Target, recombination endonuclease VII from unclassified Agreia (possibly one domain of it): MTVRNANKFGAGNRDEQLRRRRLRERYKLTTEEFDELRESQAGRCAICGKEDSSESGLVVDHDHRTGRVRGLLCNGCNVGLGFLQDDHEVLTAAAAYLVDFSRQASSD
Starting binder, an 83-residue minibinder: SKEELNAEKDRLIRILISLDKRWKKVRKKTKDKKVKEIADRFIPLAGAKIFGLKMNPDPTQEELDGTKETIKTQEDFLKLVEN

Here is the predicted structure of the unmutated complex.
Amino acid sequence: MTVRNANKFGAGNRDEQLRRRRLRERYKLTTEEFDELRESQAGRCAICGKEDSSESGLVVDHDHRTGRVRGLLCNGCNVGLGFLQDDHEVLTAAAAYLVDFSRQASSD
Amino acid sequence: SKEELNAEKDRLIRILISLDKRWKKVRKKTKDKKVKEIADRFIPLAGAKIFGLKMNPDPTQEELDGTKETIKTQEDFLKLVEN
């Protein structure tokens, strides 16, 4: 069994090492860049503004056409974009749909 | 040119940083729950945009125009709630 130099800087756990690899390989982000992004967002989802209360934390969202990171989202907003095909025209239509029925209810 | 686009990018980053500070000030001062919720949505959006622009060494005019639209939206909301 090989023991790394744990005396100098405490070893990260295996989950943290896998997280760093995933960030770098899938999103081309360092852990430091992820933490900078999270701090720049005040720890909140870039869409709904809610603080992350889930065990998984905020997730990286990226533009599939360019590969660029757009921001960090809560799981619900991230999954929601995917179900609406990451398509802003569909999202706009969904918003209009909700507004139309909300206005009708209020006018009653 | 690339030089002009990057100069414009740097200008827009400074504006976004200013918007972030203004929203945080509004959030801290307001007693209106709805204004606080609006600030809580724009603060992370501005932060994500600042990060993305800083990471993009070759911005396109289209990307910068989109950033200007986001800035205009936030400025319009700030006019309603800032003072």

The site on the target is a helix and the loops around it. Glu33, Glu36, Leu37, Ser40 and Gln41 lie on the helix, and the loop after it runs from Ala42 to Gly49. Leu29 comes from a loop before the helix, while Arg68, Val69, Arg70 and Gly71 form a second edge. So there is a greasy patch (Leu29, Leu37, Val69) with acids beside it, and two positive spots at Arg44 and Arg68.

The starting binder covers this mostly with its second helix. Its Phe51 sits against target Leu29, Glu33, Glu36 and Leu37. Its Asp40 forms a salt bridge with target Arg44, its Pro44 rests on Gln41, Arg44, Cys45 and Ala46, and its Ala48 touches Gln41. The backbone of binder Gly47 hydrogen-bonds to Ser40, and binder Asn56, in a loop, hydrogen-bonds to Arg68. One awkward feature is binder Arg27, on the first helix, which sits near target Arg44 with the same charge.

All structures and outcomes here are computed: they are what a structure prediction model expects, and real binding may differ. Each trial is compared with the incumbent, which at first is the starting design.

Trial 1 pairs F51L, in the second helix, with E63R, in the third. According to the prediction, the F51L and E63R variant binds the target far worse than the incumbent. Phe51 covers the greasy patch, whereas Glu63 has only slight contact with target Arg68. With both changed, the model finds no placement it trusts, so there are no new contacts to read. Arginine at 63 would put like charge near Arg68, which may contribute, but the pair can't be separated. The starting design stays the incumbent.

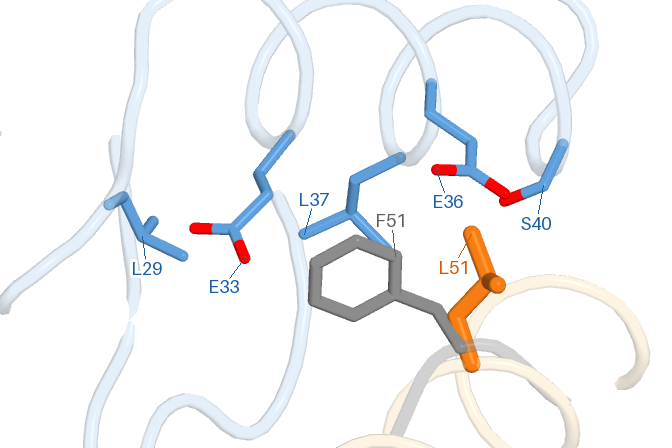
Close-up of F51L, with the old side chain in gray, the new one in orange and target residues including Leu29, Glu33, Glu36 and Leu37 in blue. The close-ups each come from a single predicted structure, whose polar contacts are dashed; the text counts only contacts that most of the models share.

Trial 2 is P44G, in the middle of the second helix. The P44G variant is predicted to show binding on par with the incumbent. Pro44 rests on target Gln41, Arg44, Cys45 and Ala46, and glycine keeps only light contact with those four. In exchange, binder Asp40 now reaches target Gly49 and binder Arg41 reaches Ile47. Those new contacts may make up for the lost side chain. The starting design remains the incumbent, so P44G isn't carried forward.

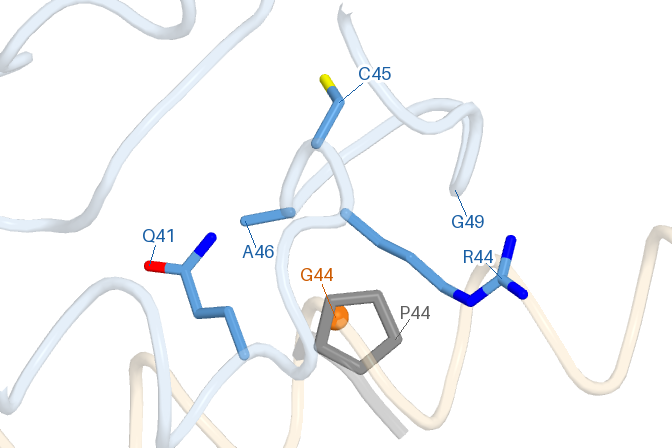
Close-up of P44G beside target residues Gln41, Arg44, Cys45, Ala46 and Gly49.

Trial 3 combines R41W and P44V, both on the second helix. If R41W and P44V are introduced, the predicted verdict for binding will be a severe impairment. In the incumbent, Arg41 only brushes target Ala46 through Gly49, while Pro44 makes fuller contact with the loop. The double variant gives no trustworthy pose. Tryptophan is large and may not fit where arginine had only light contact, but the trial can't say which substitution does the damage. The incumbent is unchanged.

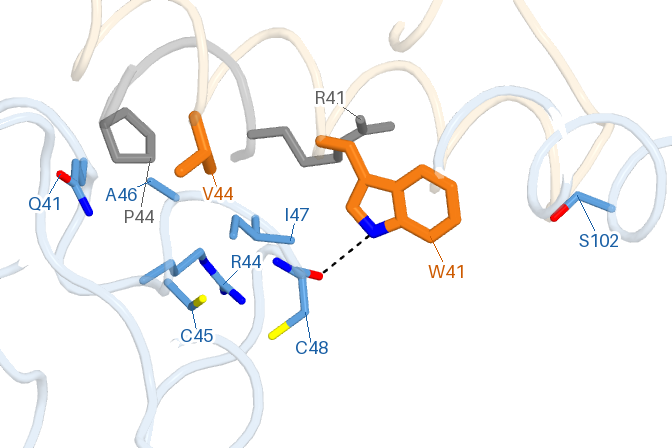
Close-up of R41W and P44V near target residues Gln41, Arg44, Cys45, Ala46, Ile47 and Cys48.

Trial 4 joins G47I and F51Y, one helical turn apart. Summary line: G47I with F51Y and predicted binding to the target. Direction: steeply downward. Gly47 has no side chain, and its backbone hydrogen-bonds to target Ser40; Phe51 covers the greasy patch. The model can't place the double variant reliably. A bulky isoleucine may crowd a spot where the binder's backbone comes close to the target, although the tyrosine could also matter. The starting design is still the incumbent.

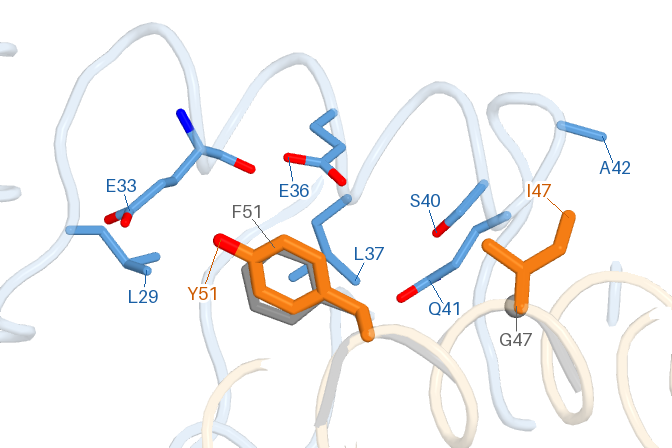
Close-up of G47I and F51Y laid onto the earlier design's pose, with target residues including Leu29, Glu33, Glu36, Leu37, Ser40 and Gln41.

Trial 5 brings in D40S and G47Y. With D40S and G47Y introduced, the predicted affinity of the binder for the target falls a long way. Asp40 supplies the negative charge that pairs with target Arg44, and serine has no charge to offer. Gly47, whose backbone bonds to Ser40, gives way this time to a large aromatic residue. No dependable pose comes out. Either change could plausibly hurt, and the trial doesn't divide the blame. The incumbent holds.

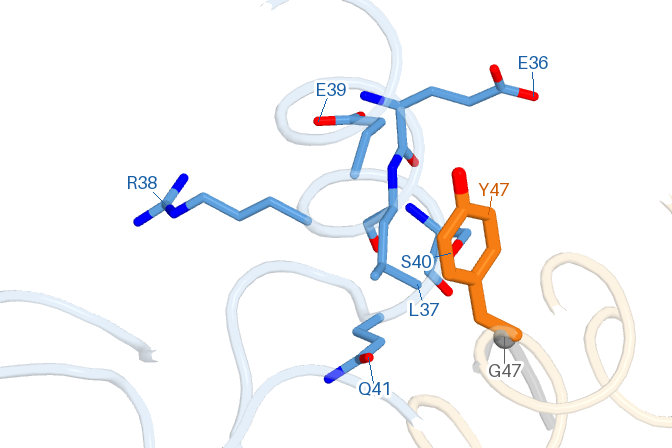
Close-up of G47Y laid onto the earlier design's pose, with target residues including Glu36, Leu37, Ser40 and Gln41.

Trial 6 puts P44G together with F51W. The modeled complex suggests that P44G with F51W, versus the incumbent, tightens binding to the target. Gly44 again has only light contact with the target loop. Trp51 keeps Leu29, Glu36 and Leu37, gives up Glu33 and gains Val69. Binder Asp40 also reaches Gly49, and binder Ile43 now packs against Arg44. Since P44G alone made no difference in trial 2, the gain seems to depend on F51W, at least alongside Gly44; a larger aromatic surface over the greasy patch is a reasonable explanation. Both substitutions carry forward, and this is the new incumbent.

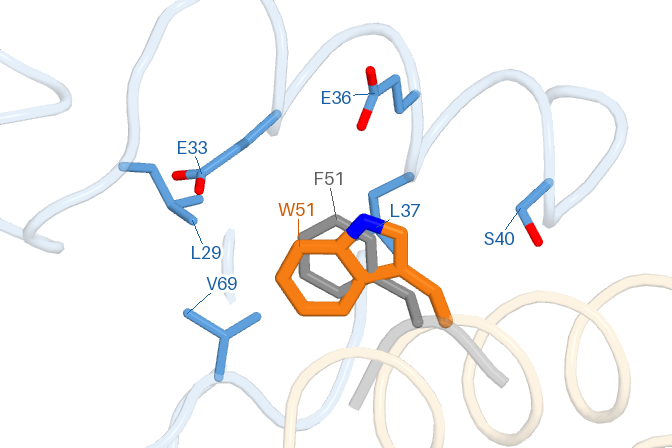
Close-up of F51W near target residues Leu29, Glu33, Glu36, Leu37, Ser40 and Val69.

Trial 7 tests D40F and L45V on the second helix. According to the prediction, the D40F and L45V variant binds the target far worse than the incumbent. Asp40 pairs with target Arg44 and also touches Gly49; Leu45 makes only slight contact with Ala46. The model offers no credible pose for the variant. Phenylalanine can't replace the lost negative charge, which may be the larger problem, but L45V came along too. The incumbent stays as it was.

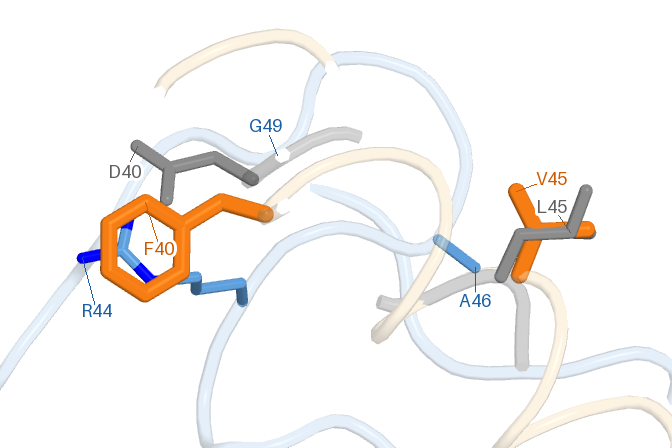
Close-up of D40F and L45V near target residues Arg44, Ala46 and Gly49.

Trial 8 is I43Y, again on the second helix. The I43Y variant is predicted to show weaker binding than the incumbent. Ile43 packs against target Arg44, and Tyr43 does the same, so the listed contacts don't explain the drop. Tyrosine is larger and more polar than isoleucine, and that may suit this position less well. The incumbent keeps Ile43.

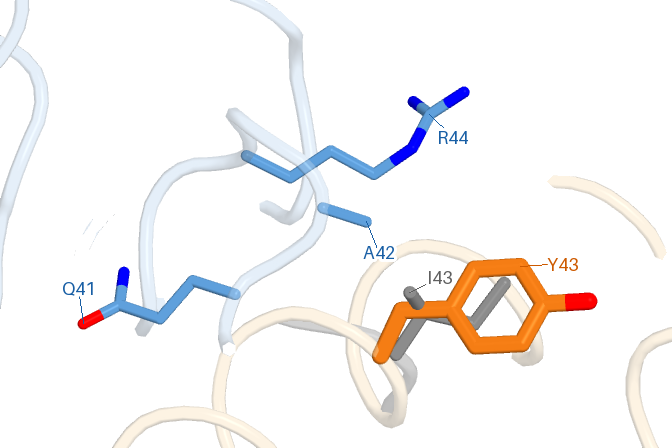
Close-up of I43Y near target residues Gln41, Ala42 and Arg44.

Trial 9 is F42A, on the second helix but without steady contact with the target. If F42A is introduced, the predicted verdict for binding will be improvement. Neither phenylalanine nor alanine touches the target consistently, and the one recorded shift is a loss: binder Asn56 no longer packs on Arg68. The contacts therefore give no reason for the gain. F42A joins P44G and F51W in the new incumbent.

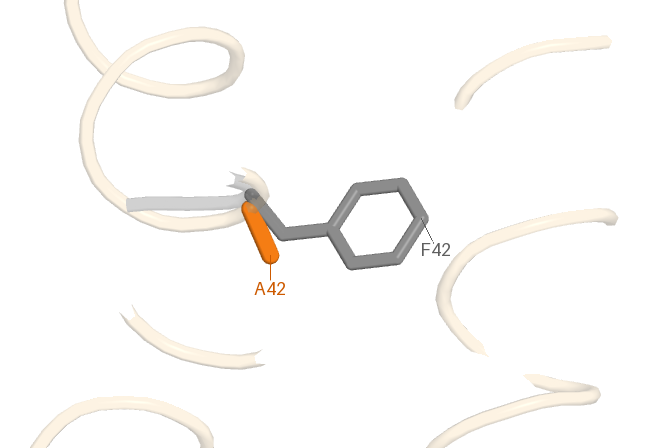
Close-up of F42A, with no target residue close enough to be drawn.

Trial 10 is N6Q, near the start of the first helix. Summary line: N6Q and predicted binding to the target. Direction: none. Asn6 has no steady contact with the target, and neither does Gln6. Swapping one uncharged polar side chain for a slightly longer one, away from the interface, would not be expected to matter much. N6Q is not carried forward.

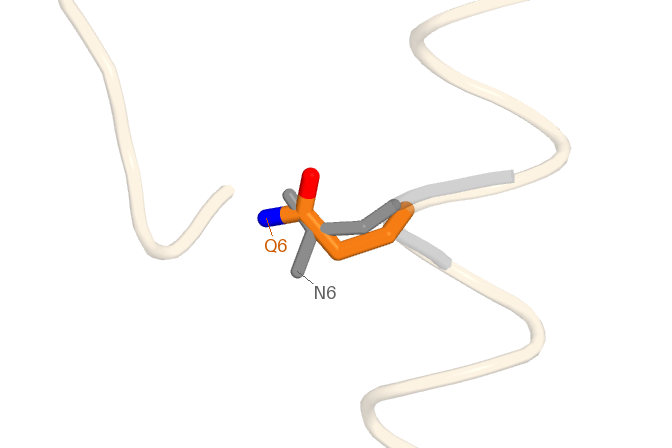
Close-up of N6Q, with no target residue close enough to be drawn.

Trial 11 combines L45A with W51Y. With L45A and W51Y introduced, the predicted affinity of the binder for the target falls. Residue 45 has slight contact with target Ala46 both before and after. At 51 the change is clearer: Trp51 covers Leu29, Glu36, Leu37 and Val69, whereas Tyr51 keeps only Glu36 and Leu37. Binder Arg41 also loses its contact with Ile47. Tyrosine's smaller, more polar ring may cover the greasy patch less well, though L45A could have a share in the result. The incumbent stands.

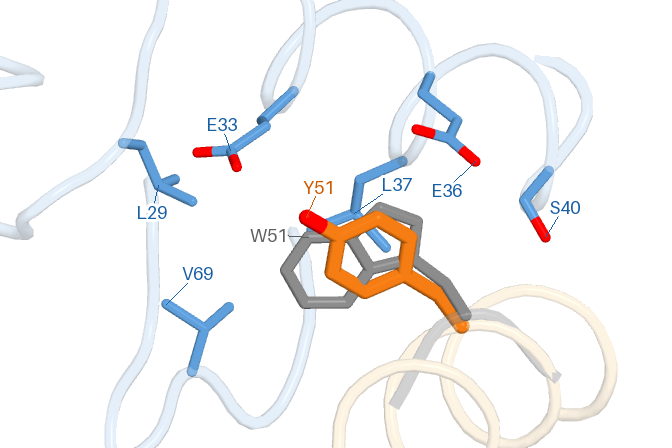
Close-up of W51Y near target residues Leu29, Glu33, Glu36, Leu37, Ser40 and Val69.

Trial 12 pairs K24I, on the first helix, with G44V, on the second. The modeled complex suggests that K24I with G44V, versus the incumbent, greatly loosens binding to the target. Val44 actually packs on target Gln41, Arg44 and Ala46 more than glycine did, and binder Trp51 and Asn56 pick up contacts with Glu33 and Arg68. Against that, binder Asp40 loses both its packing and its salt bridge with Arg44, and Arg27 is no longer close to that same arginine. Lys24 also loses its slight touch on Ala42. Losing the Asp40 charge pair is a likely part of the cost, but the two substitutions can't be told apart. The incumbent is unchanged.

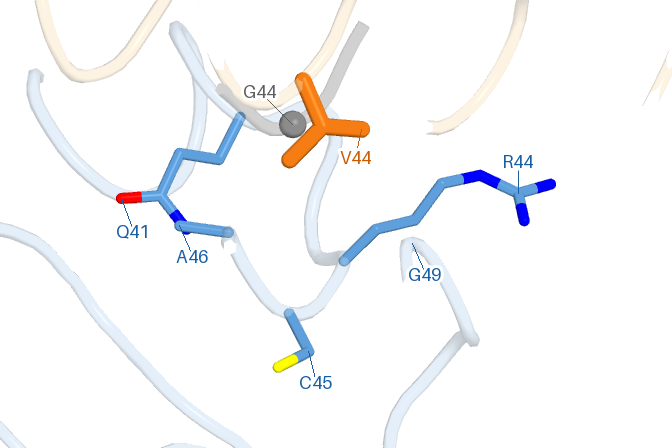
Close-up of G44V near target residues Gln41, Arg44, Cys45, Ala46 and Gly49.

Trial 13 is E4A, on the first helix. According to the prediction, the E4A variant binds the target no differently from the incumbent. Residue 4 has no steady target contact in either version. Elsewhere, binder Glu63 loses a salt bridge with target Arg68 that the incumbent has, while binder Asn56 packs on that same arginine. One contact with Arg68 may stand in for the other. E4A is not kept.

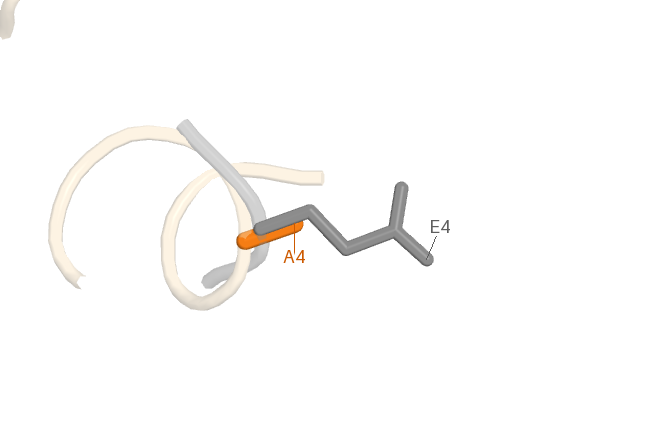
Close-up of E4A, with no target residue close enough to be drawn.

Trial 14 is G44K. The G44K variant is predicted to show far weaker binding than the incumbent. Gly44 lies lightly against target Gln41, Arg44, Cys45 and Ala46, and with lysine there the model has no placement it trusts. Lysine brings a long side chain and a positive charge close to Arg44, which is already positive, so repulsion is a plausible cause. Gly44 stays in the incumbent.

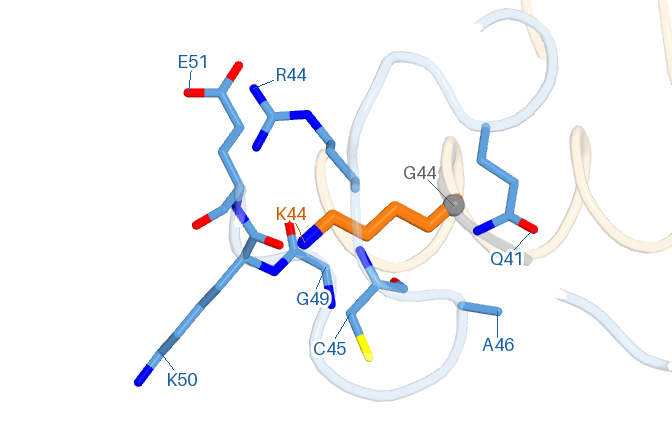
Close-up of G44K laid onto the earlier design's pose, with target residues including Gln41, Arg44, Cys45, Ala46 and Gly49.

Trial 15 is I43E. If I43E is introduced, the predicted verdict for binding will be a severe impairment. On paper the contacts look good: Ile43 packs on target Arg44, while Glu43 forms a salt bridge with it, and binder Asn56 gains packing on Arg68. The contacts don't explain the result. It does show that a new salt bridge need not bring a better prediction. Ile43 remains.

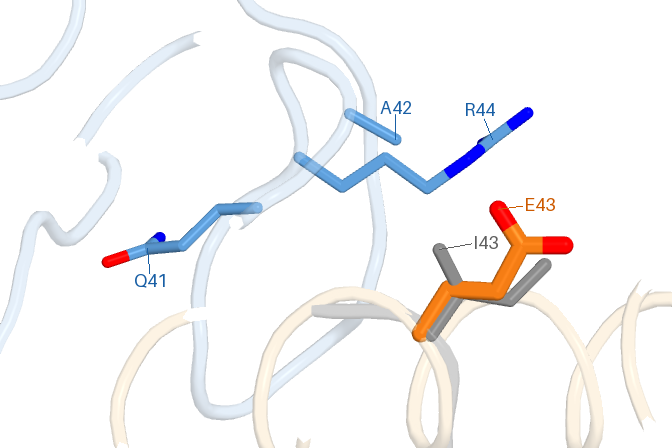
Close-up of I43E near target residues Gln41, Ala42 and Arg44.

Trial 16 returns to I43Y and adds E63Q. Summary line: I43Y with E63Q and predicted binding to the target. Direction: steeply downward. Tyr43 packs on target Arg44 as isoleucine does. Gln63, having no charge, loses the salt bridge that Glu63 makes with Arg68. I43Y alone was predicted worse in trial 8, and the pair falls further, so E63Q may add to the harm. Still, trial 13 lost the same salt bridge at no predicted cost, so that loss may not be the whole story. The incumbent holds.

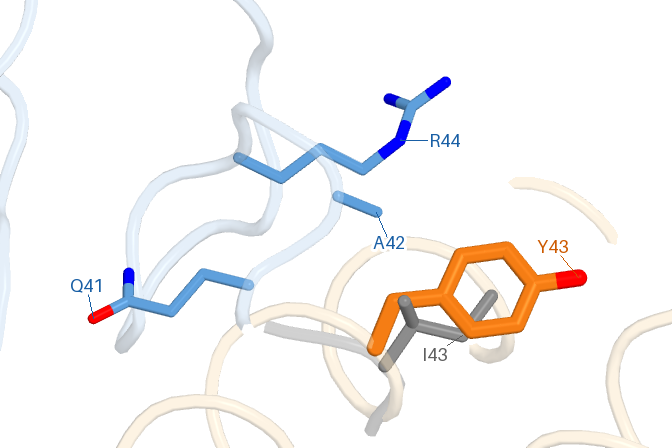
Close-up of I43Y near target residues Gln41, Ala42 and Arg44.

Trial 17 combines L45F and A48E. With L45F and A48E introduced, the predicted affinity of the binder for the target falls a long way. Leu45 just grazes target Ala46, and the small Ala48 packs on Gln41. The double variant has no reliable pose. Both new side chains are larger, and A48E also adds a charge, so crowding is possible, but neither can be singled out. The incumbent is unchanged.

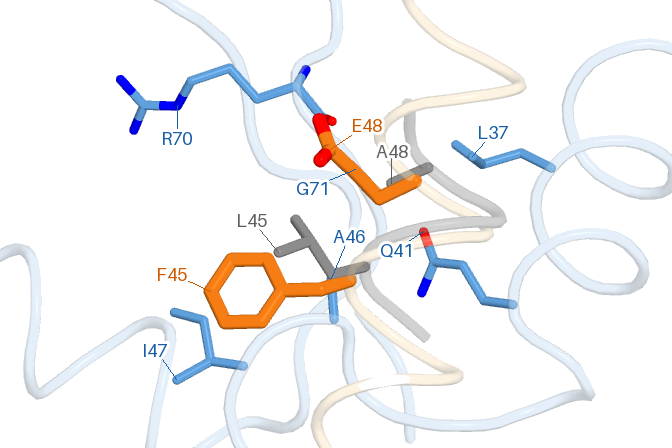
Close-up of L45F and A48E near target residues including Leu37, Gln41, Ala46 and Ile47.

Trial 18 is W51V, tested by itself. The modeled complex suggests that W51V, versus the incumbent, greatly loosens binding to the target. Trp51 reaches target Leu29, Glu36, Leu37 and Val69; Val51 keeps only Glu36 and Leu37. Binder Met55 moves onto Leu29 and Asn56 hydrogen-bonds to Arg68, but this doesn't rescue the prediction. Valine is greasy but small and not aromatic, so it probably leaves too much of the patch uncovered. Trp51 stays.

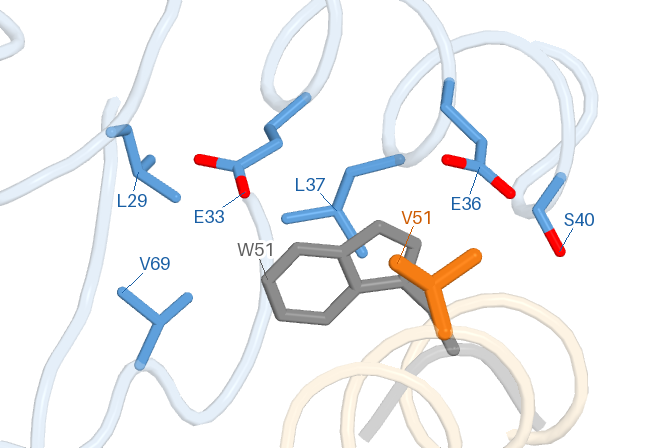
Close-up of W51V near target residues Leu29, Glu33, Glu36, Leu37, Ser40 and Val69.

Trial 19 joins S18D, on the first helix, with F77K, on the third. According to the prediction, the S18D and F77K variant binds the target better than the incumbent. Neither position has steady target contact before or after. The only recorded gain is binder Asn56 packing on target Arg68, and that contact has also appeared in trials with no improvement, so it explains little. Both substitutions replace an uncharged side chain with a charged one away from the interface, and the trial doesn't show which one matters. Both carry forward.

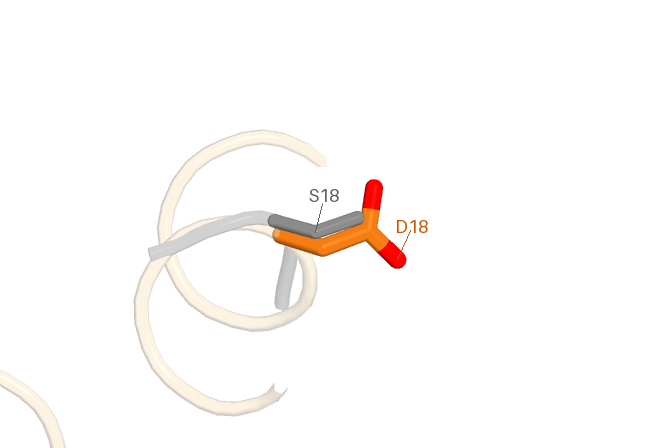
Close-up of S18D, with no target residue close enough to be drawn.

That variant is the overall best. It carries S18D, F42A, P44G, F51W and F77K, and is predicted to bind far better than the starting design: SKEELNAEKDRLIRILIDLDKRWKKVRKKTKDKKVKEIADRAIGLAGAKIWGLKMNPDPTQEELDGTKETIKTQEDKLKLVEN

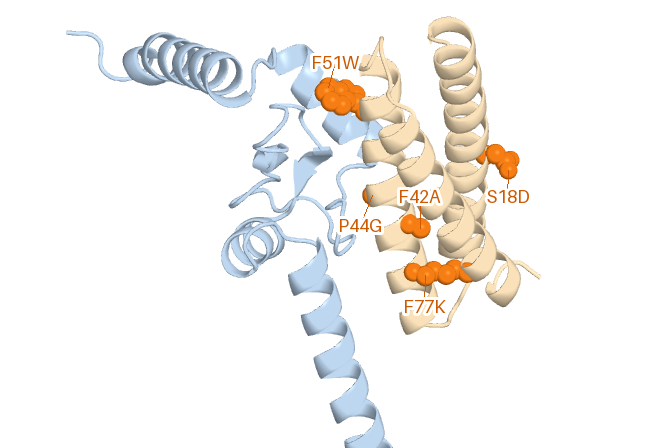
The whole final complex, with the target in pale blue, the binder in pale orange and the side chains that differ from the start as orange spheres.

So what does this target want from a binder? The predictions favor a second helix that puts a broad aromatic side chain on the patch formed by target Leu29, Leu37 and Val69. Position 51 does that job, and tryptophan is the best choice seen. Valine alone there is predicted to be far worse, and tyrosine and leucine appeared only in losing combinations.

Near target Arg44, the predictions favor keeping the negative charge of Asp40, though both replacements there came with a second substitution. Position 43 favors isoleucine: tyrosine is predicted to be worse and glutamate far worse, even with its salt bridge. Position 44 accepts proline or glycine about equally in the starting design. Lysine is predicted to be very damaging there, and valine did badly in both of its pairings.

Gly47, whose backbone bonds to target Ser40, and the small Ala48 beside Gln41 are best left small, with the caution that their larger replacements were only tried in pairs. Around Arg68, binder Asn56 and Glu63 can both make contact, but neither contact tracks the predicted outcome closely. Finally, substitutions away from the interface can move the prediction too, as F42A and the S18D and F77K pair do, and the contacts alone would not have flagged them.